# Reshaping a nanobody against a bacterial thioesterase

The target is a thioesterase from a Marinimicrobia bacterium, possibly a single domain of the full protein. The site combines two stretches of its chain: an acidic segment leading into a strand, and a partly hydrophobic loop near the C-terminus.

Target sequence: MIQFCFMIHPGFNFKISSILNHKDLRKEDFEFISSIDTRWRDMDAIQHVNNATILSYYETVRVEFLGRLGFSLVKRQSNGVILASMQIDYFSQISHPSKIHVGCRITRIGTKSFDLCSALFSELSEYPISAGKFVLVTFDYINQKTIPISKSIKDSYLPFID

Starting nanobody: QVQLVESGGGLVQAGGSLRLSCAASGYTSGIVAMGWYRQAPGKERELVAGIRFRLGIIYYADSVKGRFTISRDNAKNTVYLQMNSLKPEDTAVYYCAAKIPTYYGYTYWGQGTQVTVSS

Modelled complex:
């Protein structure tokens, strides 16, 4: 796939992040990073951390990130979030014991939805183990309707959108 | 401790120009992004321009597109805001902001520099 990248002139947005290959992500691309220690039980029969377990690492850190942004982490709250879709790439395998660093970054803001980019790193490489795009919808669980993006999400999106 | 030092504010007539600078120090990991916010009296702080360091993404608020230019000096971790064709509506305190990879994801703020555009 050919990715078009145009240089920013005064007054234009540089759009590199909307087409950036996830393999090229680094820890320095994420303002929020948290870590998880693996467990022996996280491995499958071939002694690598299971892909389903990797989803739980993403979720654990995503919940922490969203909580800091003021979203409800409890059911039936008016300030909630629904995970609408995800696309995940797996680039390498990792085994226990390992410390996994998970970054979270907002990459798109819509009216009632936003995209979260997240990636996993080990201490063995600057390159990601895995990366993904997660589409989230702001949702009022009490009134069962979507709601507008909060100011905290807009403020977290520094710097910026394509 | 992370510190952001701003300079370049002042008084200027409408149509004039100013160049703001912000130098970052006291960090132990790479800088994710830096940018400029402004706050006029009685208004909320708003994002004016920003740049992601490694990704090279640049943002401008619609109100400043074509008039303001953000740039950086990679060697010094310094960010500049060139403000041209200034309007009285641009009058505000301008704050430098930085994001650095941390457990808390906090935005670090400078002290602010006053920009006043007279008619």
């Amino acid at each position: 796939m050919i990715q078009f990248c145009f240089m920013i002139h005064p007054g234009f947005n540089f759009k590199i992040s909307s087409i950036l290959n996830h393999k090229d992500l680094r820890k320095e691309d994420f303002e929020f990073i948290s870590s998880i220690d693996t467990r022996w039980r996280d491995m499958d029969a071939i002694q690598h951390v299971n892909n389903a377990t990797i989803l739980s690492y993403y979720e654990t850190v995503r919940v922490e990130f969203l909580g800091r942004l003021g979203f409800s982490l409890v059911k039936r709250q008016s300030n909630g979030v629904i995970l609408a879709s995800m696309q995940i790439d797996y680039f390498s395998q990792i085994s226990h014991p390992s410390k996994i660093h998970v970054g979270c970054r907002i990459t798109r803001i819509g009216t009632k939805s936003f995209d979260l980019c997240s990636a996993l790193f080990s201490e063995l490489s600057e390159y990601p183990i895995s990366a993904g795009k997660f589409v989230l919808v702001t949702f009022d669980y009490i009134n069962q309707k979507t709601i507008p993006i909060s100011k905290s999400i807009k403020d977290s999106y520094l710097p910026f959108i394509d | 401790q992370v510190q952001l030092v701003e300079s370049g504010g002042g008084l200027v007539q409408a149509g004039g120009s100013l160049r703001l600078s912000c130098a970052a120090s006291g960090y132990t990991s790479g800088i994710v992004a830096m940018g400029w916010y402004r706050q006029a009296p009685g208004k909320e702080r708003e994002l004016v321009a920003g740049i992601r360091f490694r990704l090279g993404i640049i943002y401008y608020a619609d109100s400043v597109k074509g008039r303001f230019t953000i740039s950086r000096d990679n060697a010094k971790n310094t960010v500049y805001l060139q403000m041209n064709s200034l309007k009285p509506e641009d009058t505000a305190v301008y704050y430098c902001a930085a994001k650095i990879p941390t457990y808390y994801g906090y935005t670090y703020w400078g002290q602010g520099t006053q920009v006043t555009v007279s008619s």

Residues are numbered sequentially along each chain, without an antibody numbering scheme. Every structure and binding outcome here is computed, and nothing has been measured.

In the starting model, the nanobody's CDR2 faces the target's D29 and E31, while CDR3 makes backbone hydrogen bonds to the target's E31 and I33. The binder's Y37, L47 and Y59 rest against the target's L158 and F160. Each mutant is made from the best design so far and compared with it.

## R52S/Y59M

R52S/Y59M is predicted to bind worse than the start. In CDR2, R52 forms a salt bridge with the target's E31 and a hydrogen bond to its D29 backbone, though it also lies near the like-charged target residue R105. The binder's Y59 leans on the target's F160. The mutant gives up both a charge and an aromatic ring and cannot be placed reliably, so neither swap can be singled out.

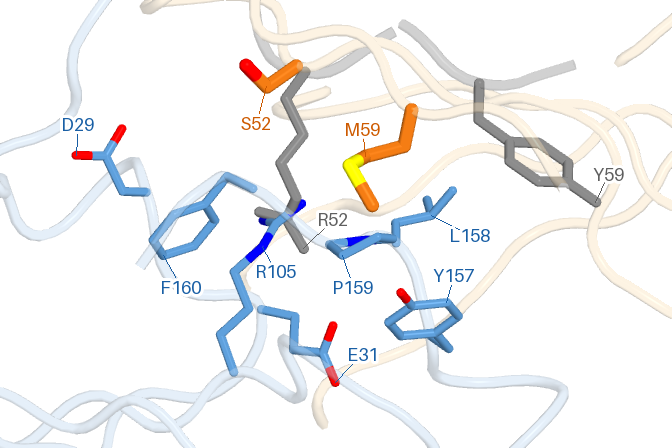
R52S/Y59M near the target's D29, E31, R105 and F160, with old side chains in gray, new ones in orange and target residues in blue. The close-ups each come from a single predicted structure, whose polar contacts are dashed; the text goes by what most predictions agree on, which may be fewer bonds.

## I31M/G105R

Predicted affinity is lower for I31M/G105R. The binder's I31, in CDR1, has no consistent contact, and its G105, in CDR3, only grazes the target's E31 and F32. Arginine might seem a good partner for E31, but the model finds no convincing complex. There may be little room for a side chain at this glycine, although I31M could also contribute.

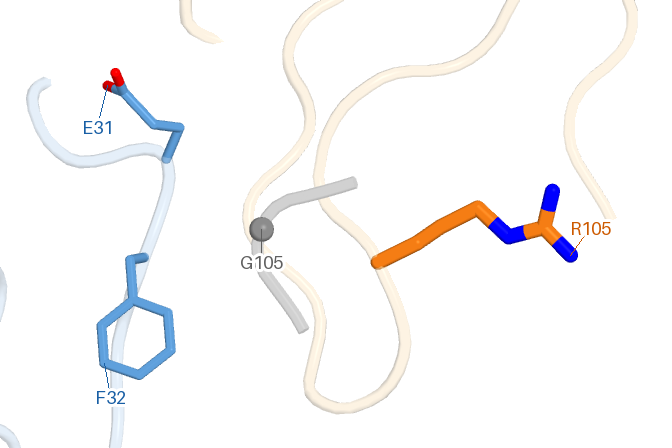
G105R laid onto the earlier design's pose, beside the target's E31 and F32.

## R54K/P101L

R54K/P101L scores below the start. R54, in CDR2, makes a salt bridge with the target's D29 and a hydrogen bond to its D24 backbone, while P101, in CDR3, skims the target between K27 and I33. Lysine keeps the charge but lacks arginine's forked hydrogen-bonding group, and leucine releases proline's constraint on the loop. Either could explain why the binding mode becomes uncertain.

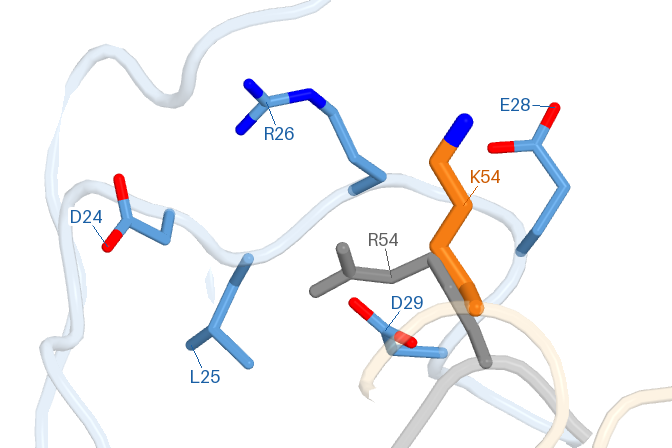
R54K beside the target's D24, R26 and D29.

## L55F/Y106I

L55F/Y106I is less likely to bind, by the model. L55, in CDR2, lies against the target's D29, whereas Y106, in CDR3, has no regular partner on the target. No dependable pose emerges. A rigid ring may fit poorly where the leucine sits, or Y106 may help shape its own loop.

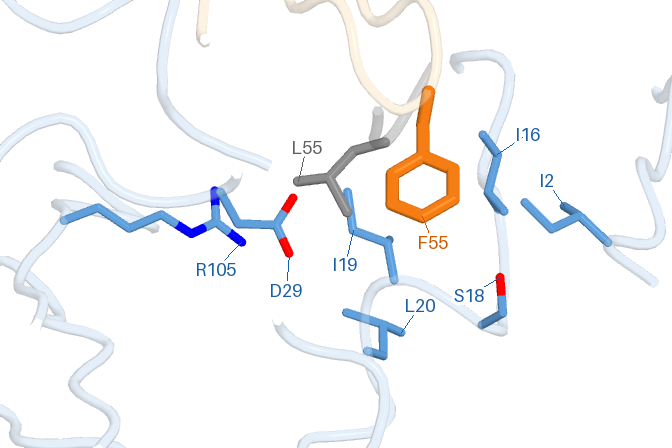
L55F near the target's I16, L20, D29 and R105.

## I100V

I100V is predicted to impair binding. This CDR3 isoleucine only brushes the target's E31, yet removing one methyl group leaves the model unsure of the complex. The contacts do not explain the result.

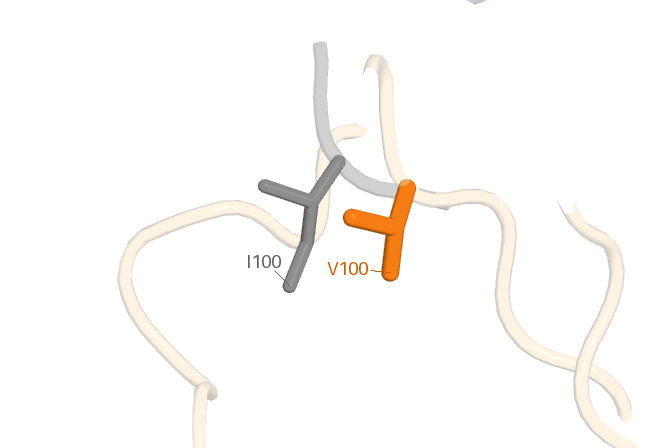
I100V, with no target residue close enough to be drawn.

## L55Y

The single swap L55Y also scores below the start. It puts a phenol where leucine meets the target's D29, and the mutant has no well-defined placement. Taken with the earlier phenylalanine, this suggests that the position suits an aliphatic side chain better than a ring.

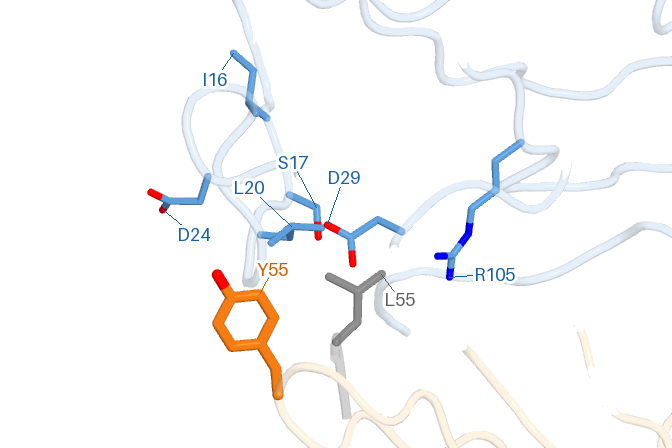
L55Y near the target's L20, D24, D29 and R105.

## R52A/T102N

R52A/T102N is predicted to bind better and becomes the best design so far. Alanine gives up arginine's bonds to the target's D29 and E31, with no consistent contact in their place, but also removes a positive charge beside the target's R105. In CDR3, N102 keeps the backbone hydrogen bond to the target's E31 and loses the one to I33.

The whole nanobody shifts. Its V32 reaches the target's D29, its framework Y37 bonds to the target's Y157 backbone, and its E44 forms a salt bridge with the target's K154. The binder's Y59 and Y103 let go of the target's F160 and S34, respectively. Relief of repulsion is a tempting explanation, but R52S also removed that charge and fared worse alongside Y59M, so the credit belongs to the pair.

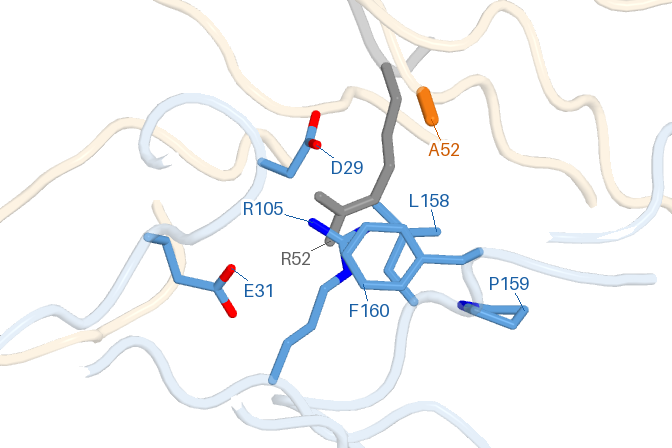
R52A near the target's D29, E31, R105 and F160.

## L55F/G56Y

Adding L55F/G56Y makes predicted affinity much lower. In the shifted pose, the binder's L55 lightly touches the target's L20, D29 and F160, and G56 has no lasting contact. With two adjacent rings in CDR2, the model cannot settle on a complex. This agrees with the other aromatic swaps at 55, though losing glycine's backbone freedom may add to the cost.

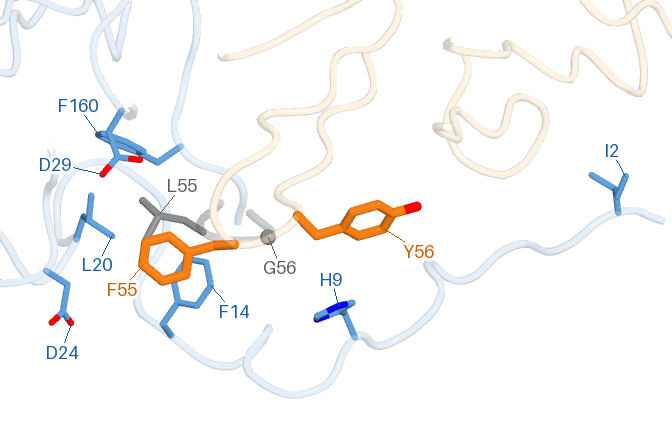
L55F/G56Y near the target's L20, D24, D29 and F160.

## K99M

K99M scores far below the best design so far. At the base of CDR3, K99 now links both parts of the site: it forms a salt bridge with the target's E31, bonds to its S156 backbone and lies along its L158. Methionine offers a similarly flexible chain without the amino group, and no reliable pose survives. The charged, hydrogen-bonding tip therefore seems to matter.

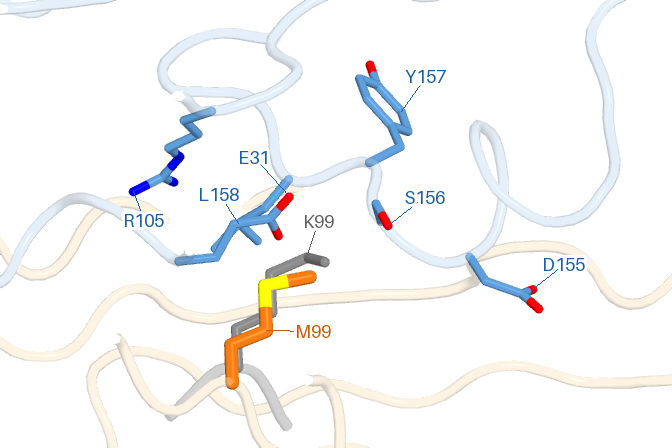
K99M near the target's E31, S156 and L158.

## I57N/P101V

I57N/P101V is more likely to bind, by the model, and both swaps are carried forward. In CDR2, N57 stays against the target's F160, as isoleucine did. In CDR3, V101 makes a firm contact with the target's E28, where proline only skimmed F30 and E31.

The binder's N102 gains a backbone hydrogen bond to the target's F30, its V32 meets F30 too, and its L55 settles against the target's F160. Its Y103 loses contact with the target's R68. Replacing proline may let CDR3 follow the target's backbone more closely, but the two swaps are not tested separately.

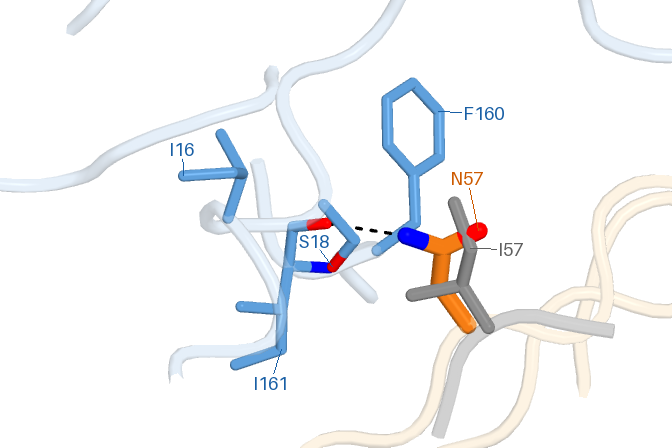
I57N near the target's S18, F160 and I161.

## N57T/T107S

N57T/T107S is predicted to bind much worse. The binder's N57 touches the target's F160, and T107, in CDR3, makes a hydrogen bond to the target's D155 backbone. Both replacements are small and polar, and serine even keeps the hydroxyl, yet the pose becomes unreliable. The contacts offer no clear reason for so large a loss.

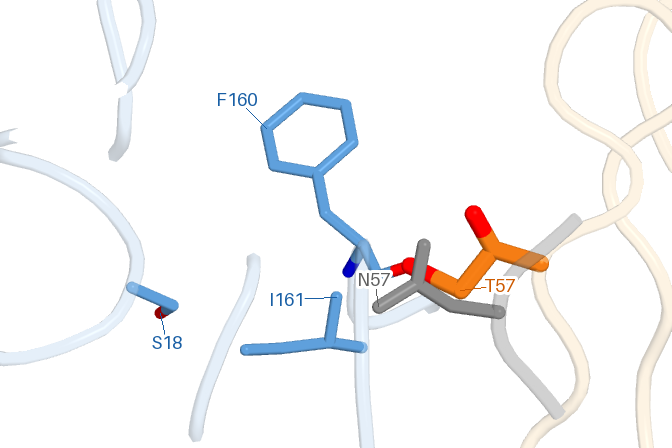
N57T near the target's S18, F160 and I161.

## K99I/Y103R

Predicted affinity falls sharply with K99I/Y103R. Isoleucine cannot reproduce K99's polar bonds to the target's E31 and S156. Y103, in CDR3, holds the target's E31 through its backbone, which arginine could do in principle, but the model gives no trustworthy complex. The result echoes K99M, though the new arginine may share responsibility.

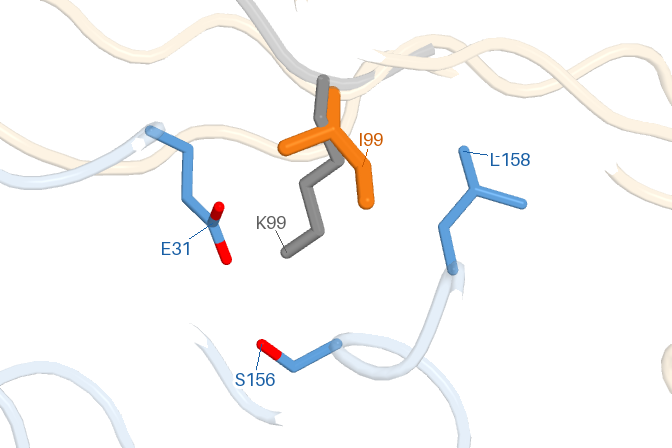
K99I laid onto the earlier design's pose, beside the target's E31, S156 and L158.

## N57I/N102T

N57I/N102T, which restores two starting residues, scores below the best design so far. I57 reaches the target's L20 as well as F160. However, N102 bonds to the target's backbone at F30, E31 and I33, and T102 makes only glancing contact with E31 through I33. The binder's Y103 also loses its backbone bond to E31.

New contacts from the binder's Y37 to the target's L158, and from its Y103 to the target's I33, do not make up the difference. The backbone pairing appears to be worth more than the extra hydrophobic contact.

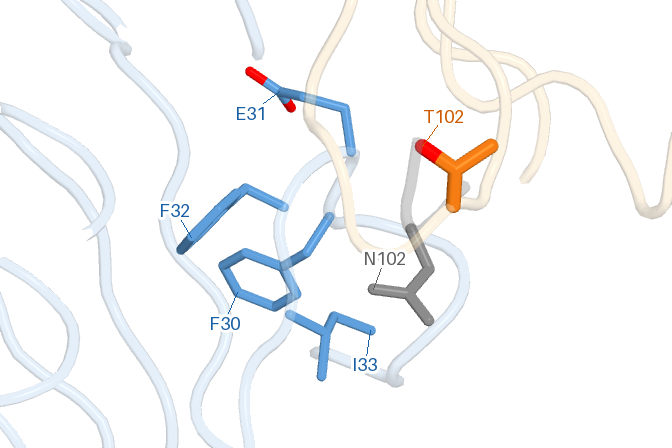
N102T beside the target's F30, E31, F32 and I33.

## G50D/T107R

G50D/T107R is far less likely to bind, by the model. G50, in CDR2, has no regular target contact, while T107 bonds to the target's D155 backbone. The mutant puts a charge and extra bulk at each position and cannot be placed with confidence. Both mutants that replace T107 fare much worse in the predictions, but neither isolates it.

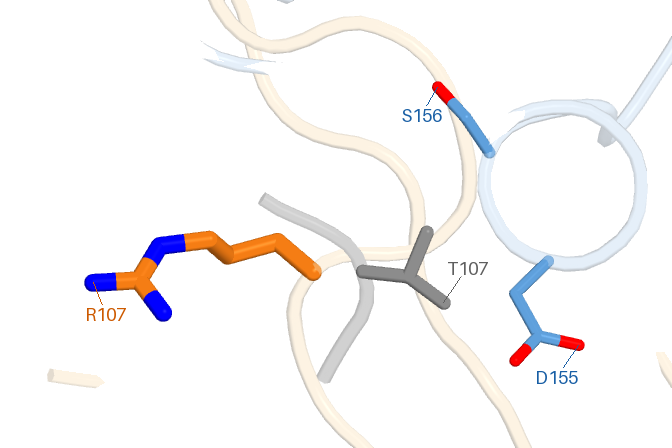
T107R laid onto the earlier design's pose, beside the target's D155 and S156.

## Y103D

Y103D is predicted to improve binding and joins the best design so far. Aspartate keeps the backbone hydrogen bond that tyrosine makes with the target's E31, and gains no new partner. The ring is evidently dispensable in this pose. A small polar residue may suit the CDR3 loop better, but the contacts do not account for the gain.

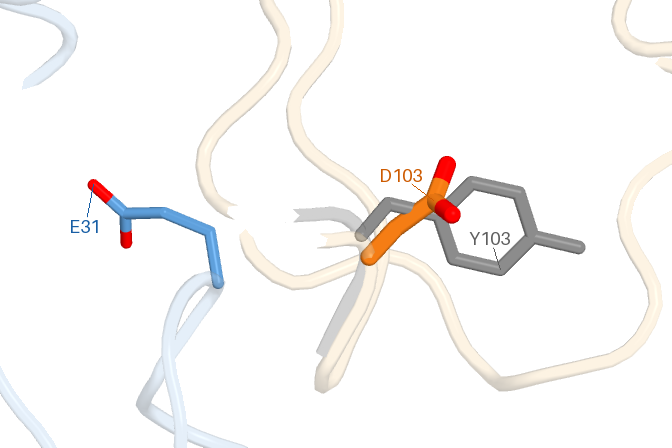
Y103D beside the target's E31.

## K99Y

K99Y is predicted to impair binding severely. K99 still lies against the target's E31, S156 and L158, although its salt bridge and hydrogen bond are no longer evident in the current design. With tyrosine, the placement becomes uncertain. All three replacements tried here are uncharged, which suggests that a slender, positive side chain suits this spot beside E31.

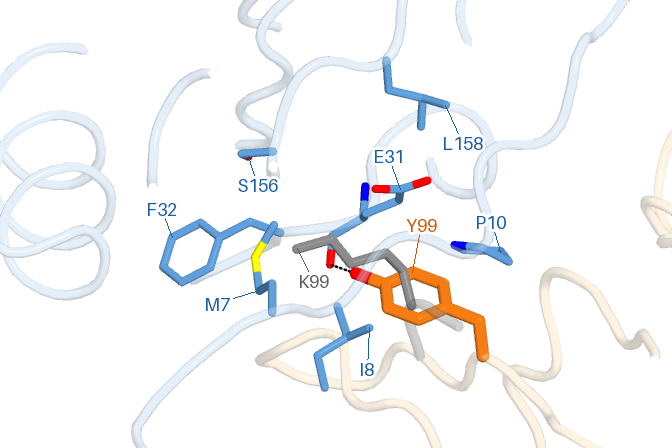
K99Y near the target's E31, F32, S156 and L158.

## Y104L

Y104L scores about the same as the best design so far and is not kept. In CDR3, leucine retains the backbone bond to the target's E31 but loses tyrosine's contact with the target's R68. The binder's N102 also loses its backbone bond to E31, while its V32 meets the target's R105 and its N57 bonds to the target's I161 backbone. These changes may roughly cancel.

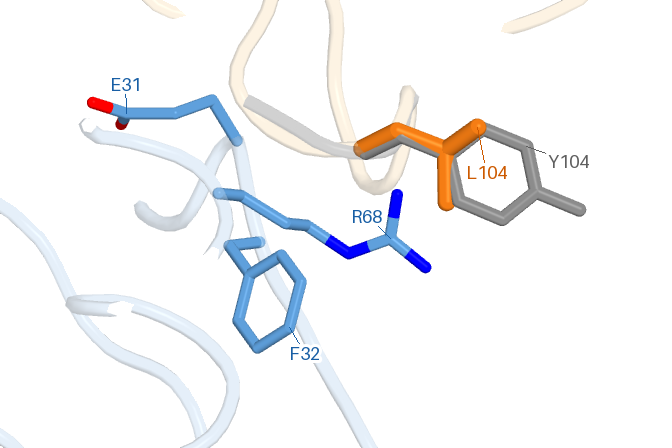
Y104L near the target's E31, F32 and R68.

## The final design

The best design overall is R52A/I57N/P101V/T102N/Y103D. It is predicted to bind far better than the start, with moderate confidence in the modelled interface.

Final sequence: QVQLVESGGGLVQAGGSLRLSCAASGYTSGIVAMGWYRQAPGKERELVAGIAFRLGNIYYADSVKGRFTISRDNAKNTVYLQMNSLKPEDTAVYYCAAKIVNDYGYTYWGQGTQVTVSS

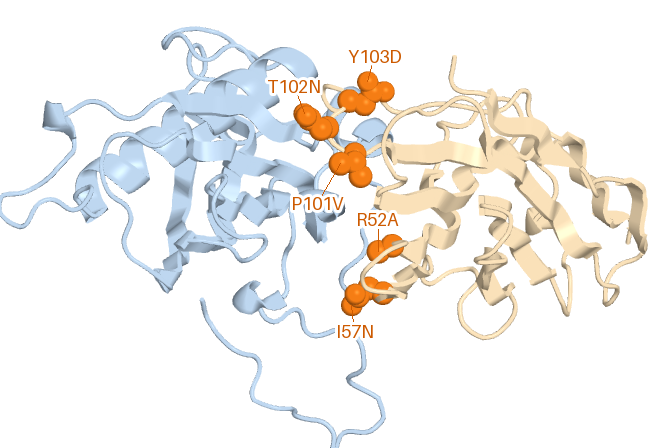
The final complex, with the target in pale blue, the binder in pale orange and side chains that differ from the start as orange spheres.

## What this target wants from a binder

The predictions favor a CDR3 that follows the target's backbone at F30 and E31, with binder residues 102 to 105 supplying main-chain hydrogen bonds. Valine at 101 and asparagine at 102 suit this arrangement, though each arrived with another swap. Aspartate is favored over tyrosine at 103, and 104 accepts tyrosine or leucine. The clearest side-chain preference is lysine at 99, between the target's E31 and its S156 and L158.

In CDR2, the favored design has R54 paired with the target's D29, A52 and L55 against the target's F160, and N57 against its I161. The binder's Y37, L47 and Y59 hold the target's Y157–P159 stretch. Its E44 and R45 form salt bridges with the target's K154 and D155, respectively, and T107 bonds to the D155 backbone. The framework residues are never varied, so their importance is inferred from contacts alone.

The predictions argue against uncharged residues at binder position 99, aromatic rings at 55 and shortening I100. More tentatively, because the evidence comes from double mutants, they favor keeping R54, T107 and the glycines at 50, 56 and 105.